Designing a minibinder against a RelA/SpoT domain-containing protein

Our target is a RelA/SpoT domain-containing protein: MILDRHDRINTTEIAARLRGLQAGETGFPTAEIDKFVDLMQVYEGAMYEISTKLDILDGEFQVRFEHNPIHHLERRLKSVNSIIGKLERKNLPVSVESIKDHLFDVAGIRVICNYRDDVYSVSNYLSGQSDIQVLRVKDYIKNPKQNGYRSLHVIYSVPVFLSSGAYYTPVEVQFRTVAMDYWASLEHALRYKADLPDARFAEHSQTLLDCARSLQNVEAQMQNIHRDINGAPQSEQTPESKANGIKD

We start from this 69-residue minibinder: MIFKNNEDLLEMYEEDREVAIDLIIDWAESQGDQDAFFLSDDQVVKFILSSFSDEQLESINEIYEKYYR

Structure prediction before any mutation:
């Protein structure tokens, strides 16, 4: 298994960026800079917590089933500029409280799995952890978007244990197979081709759907071979939200 | 800075990779792209090379001037 590594947050650079934005009419109040820096460290910690749990699971599967369910991880932390821009687009105050109350995509992880069974095995492994809560689930694998997009989106509440206490932090995790990621990445690049009128892109909508279905069929066949040869456990259960989850 | 064309954006990328990546991701998200946050660096470079329209460049410039300078 190959995991992407995330560079550690540089608190001095974050603080300098925030001070620069204040000079430009936007940004956090000076009194909130330290609170924002602390919050960003918590989001980074939450990504490490999830990554560690996933690495342990992948190693267990290798020992027990001679199978790594995870192909790789992609991690991102939303920048200070992106956070401020998003708050303003939502007509929210630029504050730490606004981030905590309204933004659930500040810490993001994409888990690329080898098989569809792995998507559900890995996502349910996280959901079953006693210290993790599921805040929201959108299963676009079972209910694909109209354009053919398939992915499992889960928001987890993840504890981060700092010297000052425990902090429960949302992390958005997208689970995809390699085939789902292939389709999504290429469709994404095609959609942003400059000078392409919406009508010209729409001419290809059915072909893109057909490609998504073809990829699903190929991946299902590969999974059936894997189940037969290696005795891999089946898993297709969508994770369940807990009682205090985020409503749509 | 005013980006008049894709070469100006590429120059920004060469000067400050992280700011350029974040700018393009922000722009894509502002256009309704829910998955923009996970764009890879290679994908962002491909966008820079693929010729943004004048309207797209104006959008990018507005975000840059307000949040990135």
């Amino acid at each position: 298994m190959i995991l992407d590594r995330h560079d550690r947050i540089n608190t001095t650079e974050i603080a300098a960026r925030l001070r620069g934005l204040q000079a430009g009419e936007t940004g956090f109040p000076t009194a909130e800079i330290d609170k924002f820096v602390d919050l960003m460290q918590v989001y980074e910690g939450a990504m490490y917590e999830i990554s560690t749990k996933l690495d342990i699971l992948d190693g267990e599967f290798q020992v027990r089933f001679e199978h790594n369910p995870i192909h790789h991880l992609e991690r991102r932390l939303k920048s200070v500029n992106s956070i401020i821009g998003k708050l303003e687009r939502k007509n929210l105050p630029v504050s730490v409280e606004s981030i905590k109350d309204h933004l659930f995509d500040v810490a993001g992880i994409r888990v690329i799995c080898n098989y569809r069974d792995d998507v559900y095995s890995v996502s349910n492994y996280l959901s079953g952890q006693s210290d993790i809560q599921v805040l929201r689930v959108k299963d676009y694998i079972k209910n694909p978007k109209q354009n053919g997009y398939r992915s499992l989106h889960v928001i987890y509440s993840v504890p981060v244990f700092l010297s000052s206490g425990a902090y429960y932090t949302p992390v958005e995790v997208q689970f995809r197979t390699v085939a789902m990621d292939y389709w999504a990445s290429l469709e994404h690049a095609l959609r942003y081709k400059a000078d392409l009128p919406d009508a010209r892109f729409a001419e290809h909508s059915q072909t893109l759907l057909d490609c998504a279905r073809s990829l699903q069929n190929v991946e299902a066949q590969m999974q059936n071979i894997h189940r037969d040869i290696n005795g891999a456990p089946q898993s297709e259960q969508t994770p369940e939200s807990k009682a205090n989850g985020i409503k749509d | 800075m005013i980006f008049k064309n894709n070469e100006d954006l590429l120059e920004m990328y060469e000067e400050d990779r992280e700011v350029a990546i974040d700018l393009i991701i922000d722009w894509a998200e502002s256009q309704g792209d829910q998955d923009a946050f996970f764009l890879s660096d290679d994908q962002v470079v491909k966008f820079i090379l693929s010729s943004f329209s004048d309207e797209q460049l104006e959008s990018i410039n507005e975000i840059y001037e307000k949040y990135y300078r």

The site spans strands, loops and helices. The target offers positive charges at Arg76, Lys78, Lys86 and Arg89, a helical surface from Asn81 to Glu88, and the rings of His188 and Tyr192. The binder meets these mainly with its second helix, the following loop and its fourth helix. All structures and outcomes here come from computation rather than experiment. Each step modifies the working design, meaning the best so far.

We begin with Glu29Pro, Leu39Tyr and Ser40Lys. Glu29, in the second helix, forms salt bridges with the target's Lys78, Lys86 and Arg89. In the loop, Leu39 contacts target Arg76 and His188, and Ser40 grazes Arg76. With these changes, predicted binding comes out much weaker than for the starting design. No reliable placement emerges, plausibly because proline removes the charge and disrupts the helix, though the other changes may contribute.

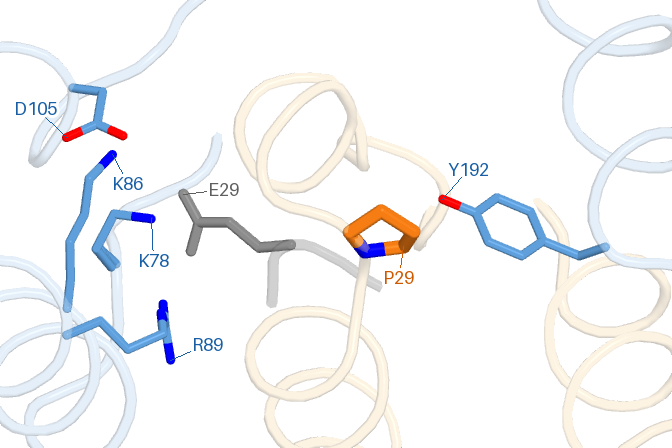
Glu29Pro, overlaid on the earlier pose near target Lys78, Lys86 and Arg89, with the old side chain gray, the new orange and target residues blue. Each close-up shows one of several predicted models, with close polar atoms joined by dashes; the discussion ignores those that don't recur across predictions.

Next come Asp26Gly and Asp35Ser. Asp26, in the second helix, hydrogen-bonds to target Ser82, while the loop's Asp35 engages target Gln174 and Arg176. The predicted effect is that binding gets weaker. The placement is again uncertain, and lost polar contacts or a more flexible helix could be responsible.

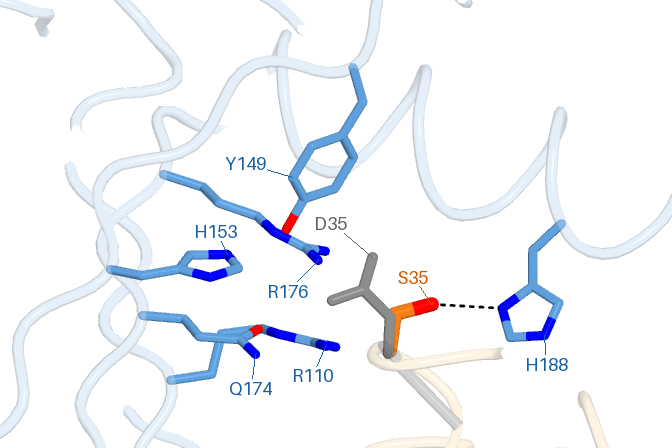
Asp35Ser near target Arg110, Gln174 and Arg176.

Now take Ala28Leu and Phe37Leu. Ala28, in the second helix, just reaches target Tyr192, and the loop's Phe37 lies against target Arg76, Leu77 and Lys78. This is predicted to be a better binder, and both changes carry forward. Leu28 meets the target's His188 and Tyr192, while Leu37 keeps the backbone hydrogen bond to Arg76 and settles against Gly108 and Gln174. Either leucine may improve the fit.

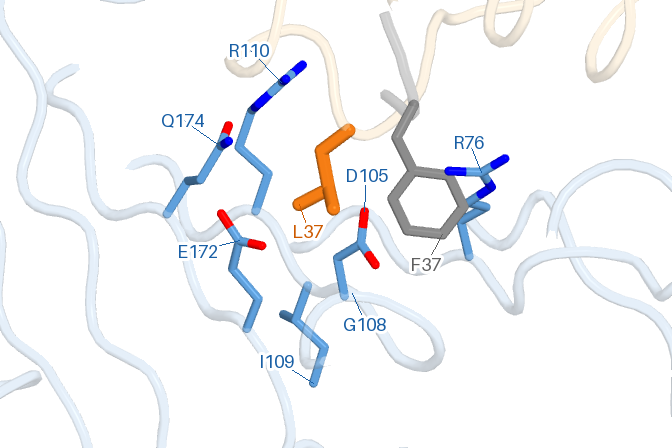
Phe37Leu near target Arg76, Gly108 and Gln174.

We turn to Phe47Met and Lys66Arg. Phe47, in the third helix, rests on target His188 and Tyr192, and Lys66, in the fourth, pairs with target Glu88. Predicted binding comes out about equal to the working design's, so neither is kept. Met47 still touches Tyr192 and Arg66 preserves the salt bridge, suggesting that similar chemistry suffices, although Leu37 loses its backbone bond.

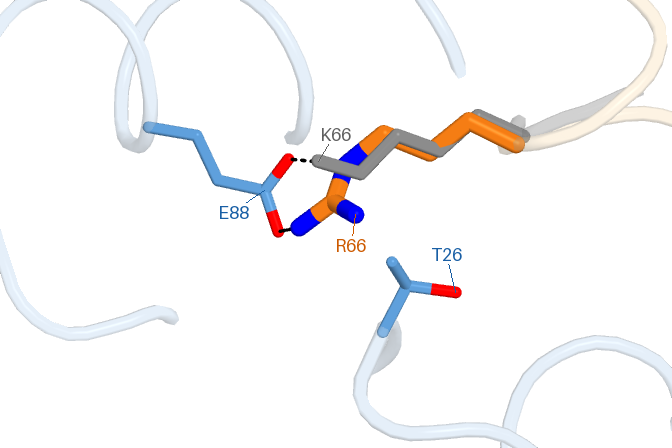
Lys66Arg near target Thr26 and Glu88.

Consider Glu18Lys and Tyr68Trp. Glu18, in the second helix, brushes target Arg5. Tyr68, in the fourth, touches target Asn81 and hydrogen-bonds to Ser82. Binding is predicted to get stronger, and both changes join the working design. Trp68 spreads across the target's Arg17, Ser79 and Asn81, whereas Lys18 sits near the like-charged Arg17. The larger ring seems the likelier contributor, but this step cannot separate them.

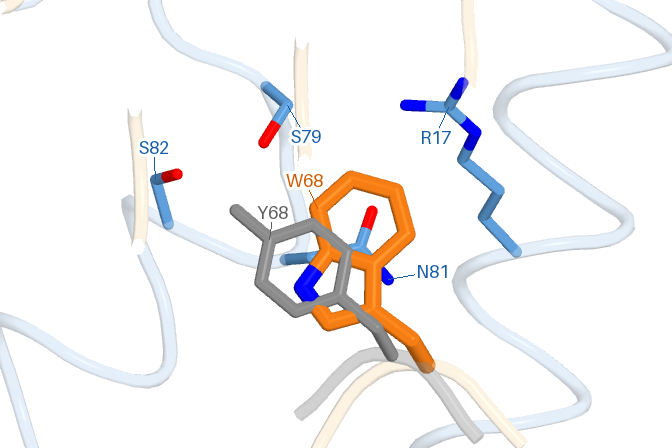
Tyr68Trp near target Arg17, Ser79, Asn81 and Ser82.

The next step combines Asp26Leu, Leu39Ser and Ser53His. Asp26 bonds to target Ser82, Leu39 contacts target Arg76 and His188, and Ser53, in a later loop, skims target Ala194 and Asp195. This is expected to be a much poorer binder. Leu26 touches the target's Asn81 and Ser82 without the hydrogen bond, Ser39 has no lasting partner, and His53 meets Asp195. The losses at 26 and 39 probably outweigh the new packing.

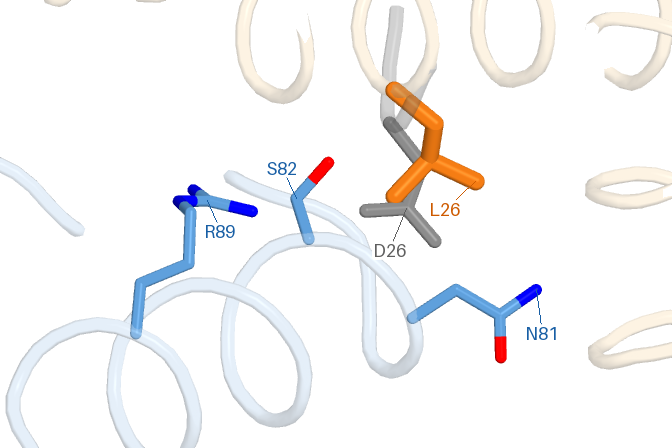
Asp26Leu near target Asn81, Ser82 and Arg89.

Then we have Asp35Glu and Arg69Tyr. Asp35 now engages target Arg110, Arg176 and Gln174, while the terminal Arg69 hardly reaches target Gly20. With these changes, computed binding comes out weaker. Glu35 keeps both salt bridges and touches target His188 but loses the hydrogen bond to Gln174, and Tyr69 makes no stable contact. Length may matter at 35 as well as charge.

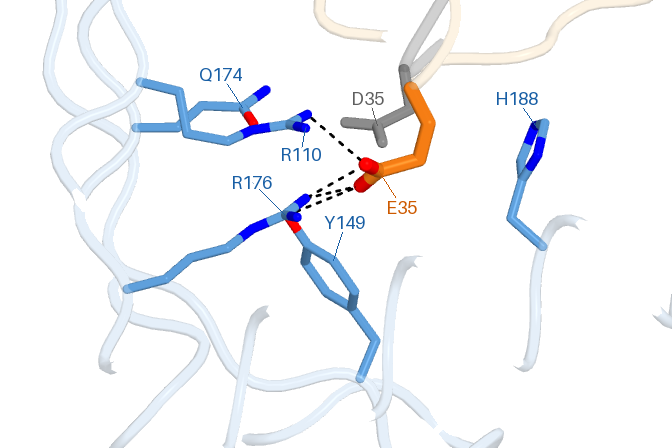
Asp35Glu near target Arg110, Gln174, Arg176 and His188.

Asp22Glu, Ile25Tyr and Glu29Asn all fall in the second helix. Asp22 pairs with target Arg17, Ile25 leans on target Arg76, and Glu29 pairs with target Lys78. Binding is predicted to get weaker. Glu22 only grazes Arg76, Tyr25 still rests on it, and Asn29 hydrogen-bonds to Lys78. Giving up salt bridges on this positive surface is a plausible cause.

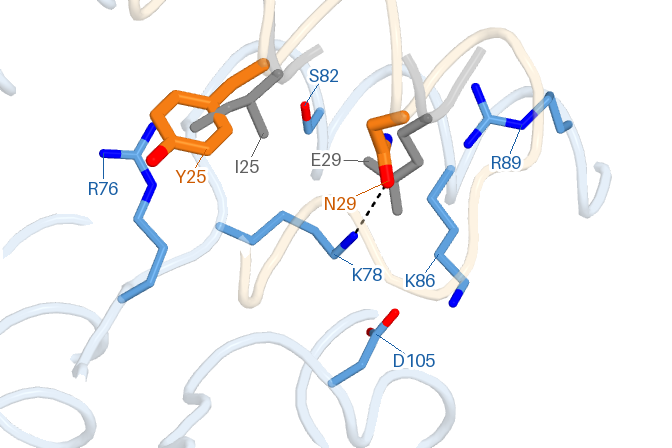
Glu29Asn and Ile25Tyr near target Arg76, Lys78 and Ser82.

What about Leu37Asp with Phe52Tyr? Leu37 sits among the target's Arg76, Lys78, Asp105 and Gly108, and the loop residue Phe52 brushes target Ala194. The result is predicted to be a much poorer binder. Asp37 forms salt bridges with Arg76 and Lys78, Tyr52 rests on Ala194, and the binder shifts. Those bridges may not repay the cost of losing nonpolar packing and putting an acid near Asp105.

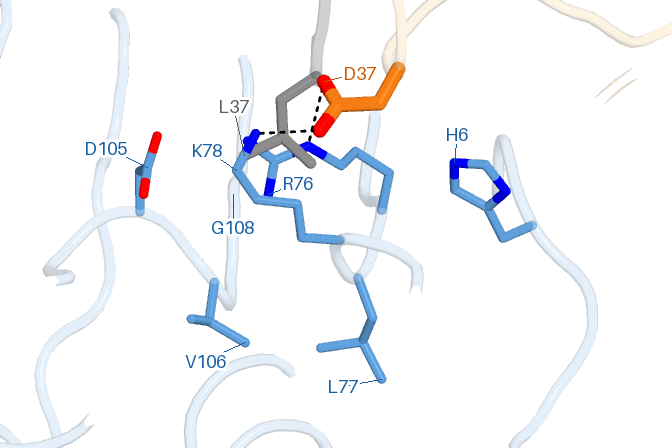
Leu37Asp near target Arg76, Lys78 and Asp105.

Next are Asp22Ile and Tyr67Ile. Asp22 contacts target Arg17 and Ser79. Tyr67, in the fourth helix, covers the target's Leu21, Thr26, Ile84, Gly85 and Glu88, and hydrogen-bonds to Glu88 and, through the backbone, Asn81. Modelled binding comes out much weaker. Ile22 loses the salt bridge and Ile67 touches only Asn81, suggesting that a short, branched side chain cannot replace the ring.

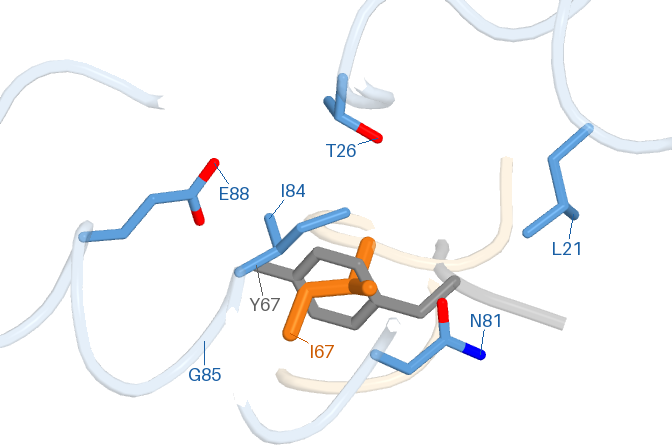
Tyr67Ile near target Asn81, Ile84, Gly85 and Glu88.

Leu37Phe and Tyr67Phe revisit the leucine beside target Gly108 and the tyrosine bonded to target Glu88. The expected effect is that binding gets weaker. Phe37 adds contact with target Leu77 but leaves Asp105. Phe67 stays on the target helix, without the Glu88 hydrogen bond or the contacts with Leu21 and Thr26. The hydroxyl may matter, although restoring phenylalanine at 37 could also explain the decline.

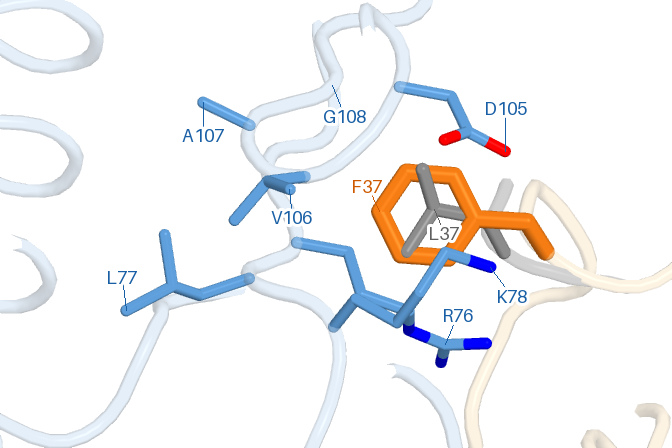
Leu37Phe near target Arg76, Leu77, Lys78 and Gly108.

Now come Lys18Pro, Leu37Ile and Ser53Gly. Lys18 lies near target Arg17, Leu37 has its packing and backbone bond at target Arg76, and Ser53 skims target Asp195. This is predicted to be a poorer binder. Pro18 has no stable contact and Gly53 gains a backbone bond to Asp195. Ile37 loses its backbone bond and its contacts with target Asp105 and Gly108. Isoleucine's branching may fit less well, and proline may disturb the helix.

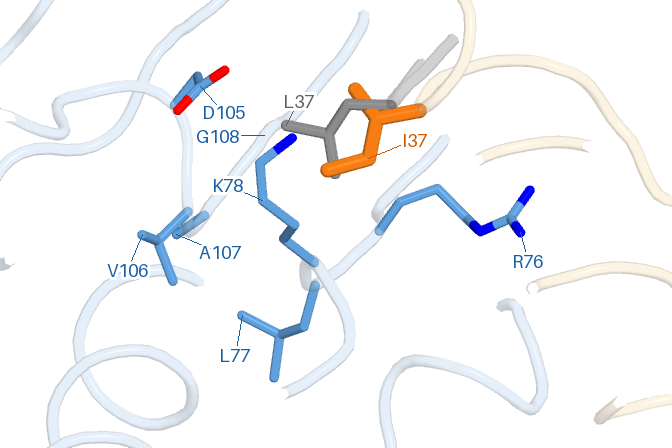
Leu37Ile near target Arg76, Lys78, Asp105 and Gly108.

Leu37Glu, Leu39Asn and Asp41Ser alter loop residues that hold target Arg76, the leucines by backbone bonds and Asp41 by a salt bridge. Predicted binding comes out much weaker. With no dependable placement, we have no new contacts to inspect, but the result fits the earlier steps with polar residues at 37 or 39.

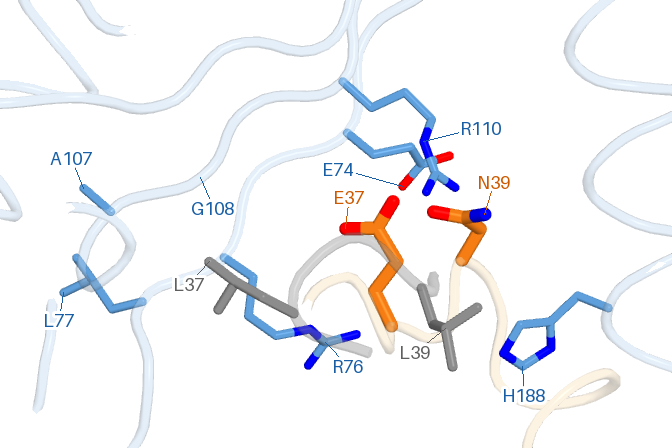
Leu37Glu and Leu39Asn, overlaid on the earlier pose near target Arg76, Gly108 and His188.

Take Ile21Ser, Asp41Leu and Phe47Met. Ile21, in the second helix, grazes target Arg76, Asp41 pairs with that arginine, and Phe47 rests on target His188 and Tyr192. The predicted effect is that binding gets stronger, and all three changes are kept. Ser21 has no lasting contact, Leu41 brushes target Ser185, and Met47 meets target Ala189. The binder shifts, bringing Trp27 against target Tyr192 and Asp35 into a salt bridge with target Lys145. The changed residues' own contacts explain little, so the benefit may come from this repositioning.

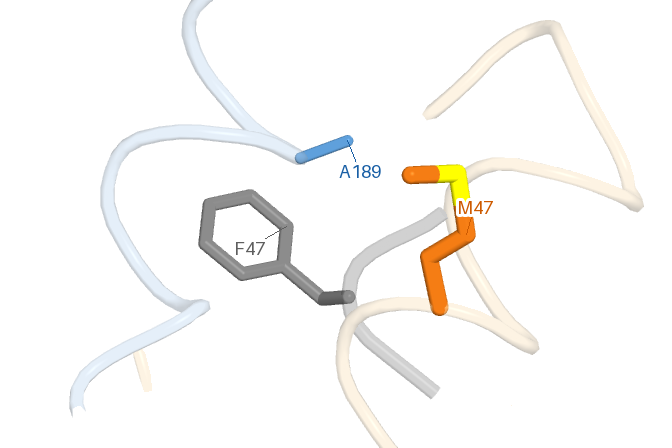
Phe47Met near target Ala189, with the old binder overlaid on the new pose.

We move to Val19Glu and Ser51Gly. Val19, in the second helix, has no stable target contact, while Ser51, in a loop, lies against target Lys193. This is expected to be a much poorer binder. Glu19 merely brushes target Arg17, and Gly51 target Ala194. The binder shifts again, breaking Asp26's bond to target Ser82 and Glu29's bridge to target Lys86, which may explain the decline.

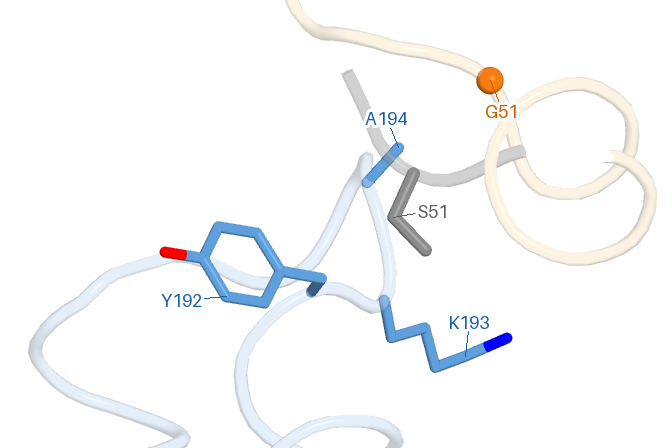
Ser51Gly near target Tyr192, Lys193 and Ala194.

The best design overall therefore carries Glu18Lys, Ile21Ser, Ala28Leu, Phe37Leu, Asp41Leu, Phe47Met and Tyr68Trp. It is predicted to bind much more strongly than the starting design, with a confidently modelled interface.

Here is its sequence: MIFKNNEDLLEMYEEDRKVASDLIIDWLESQGDQDALFLSLDQVVKMILSSFSDEQLESINEIYEKYWR

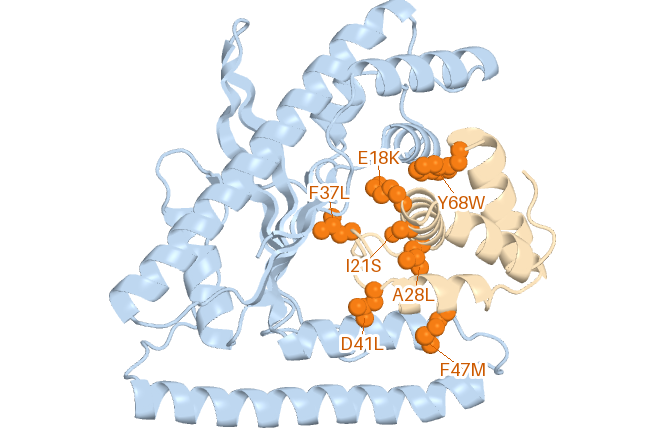
The final complex, with the target pale blue, the binder pale orange and side chains that differ from the start as orange spheres.

So what does this target want? Because the changes came in groups, our conclusions about single positions are inferences. In the binder's second helix, the predictions favor Asp26 for hydrogen bonding to target Ser82, an acid at 29 facing target Lys78, Lys86 and Arg89, and the hydrophobic Trp27 and Leu28 against target Tyr192. In the loop, they favor a short acid at 35, Leu37 and Phe38 against the target's strands, and Leu39 against its His188. Further along, they favor nonpolar Met47 by target Ala189, a positive charge at 66 for target Glu88, and the aromatic Tyr67 and Trp68 along the target helix bearing Asn81.

The predictions argue against proline or glycine in the second helix, polar replacements for leucines 37 and 39, losing the ring at 67, and giving up the acids at 22, 26 and 29. They also caution against chasing salt bridges alone: the variant that adds them at 37 fares much worse, while the favored design gives one up at 41.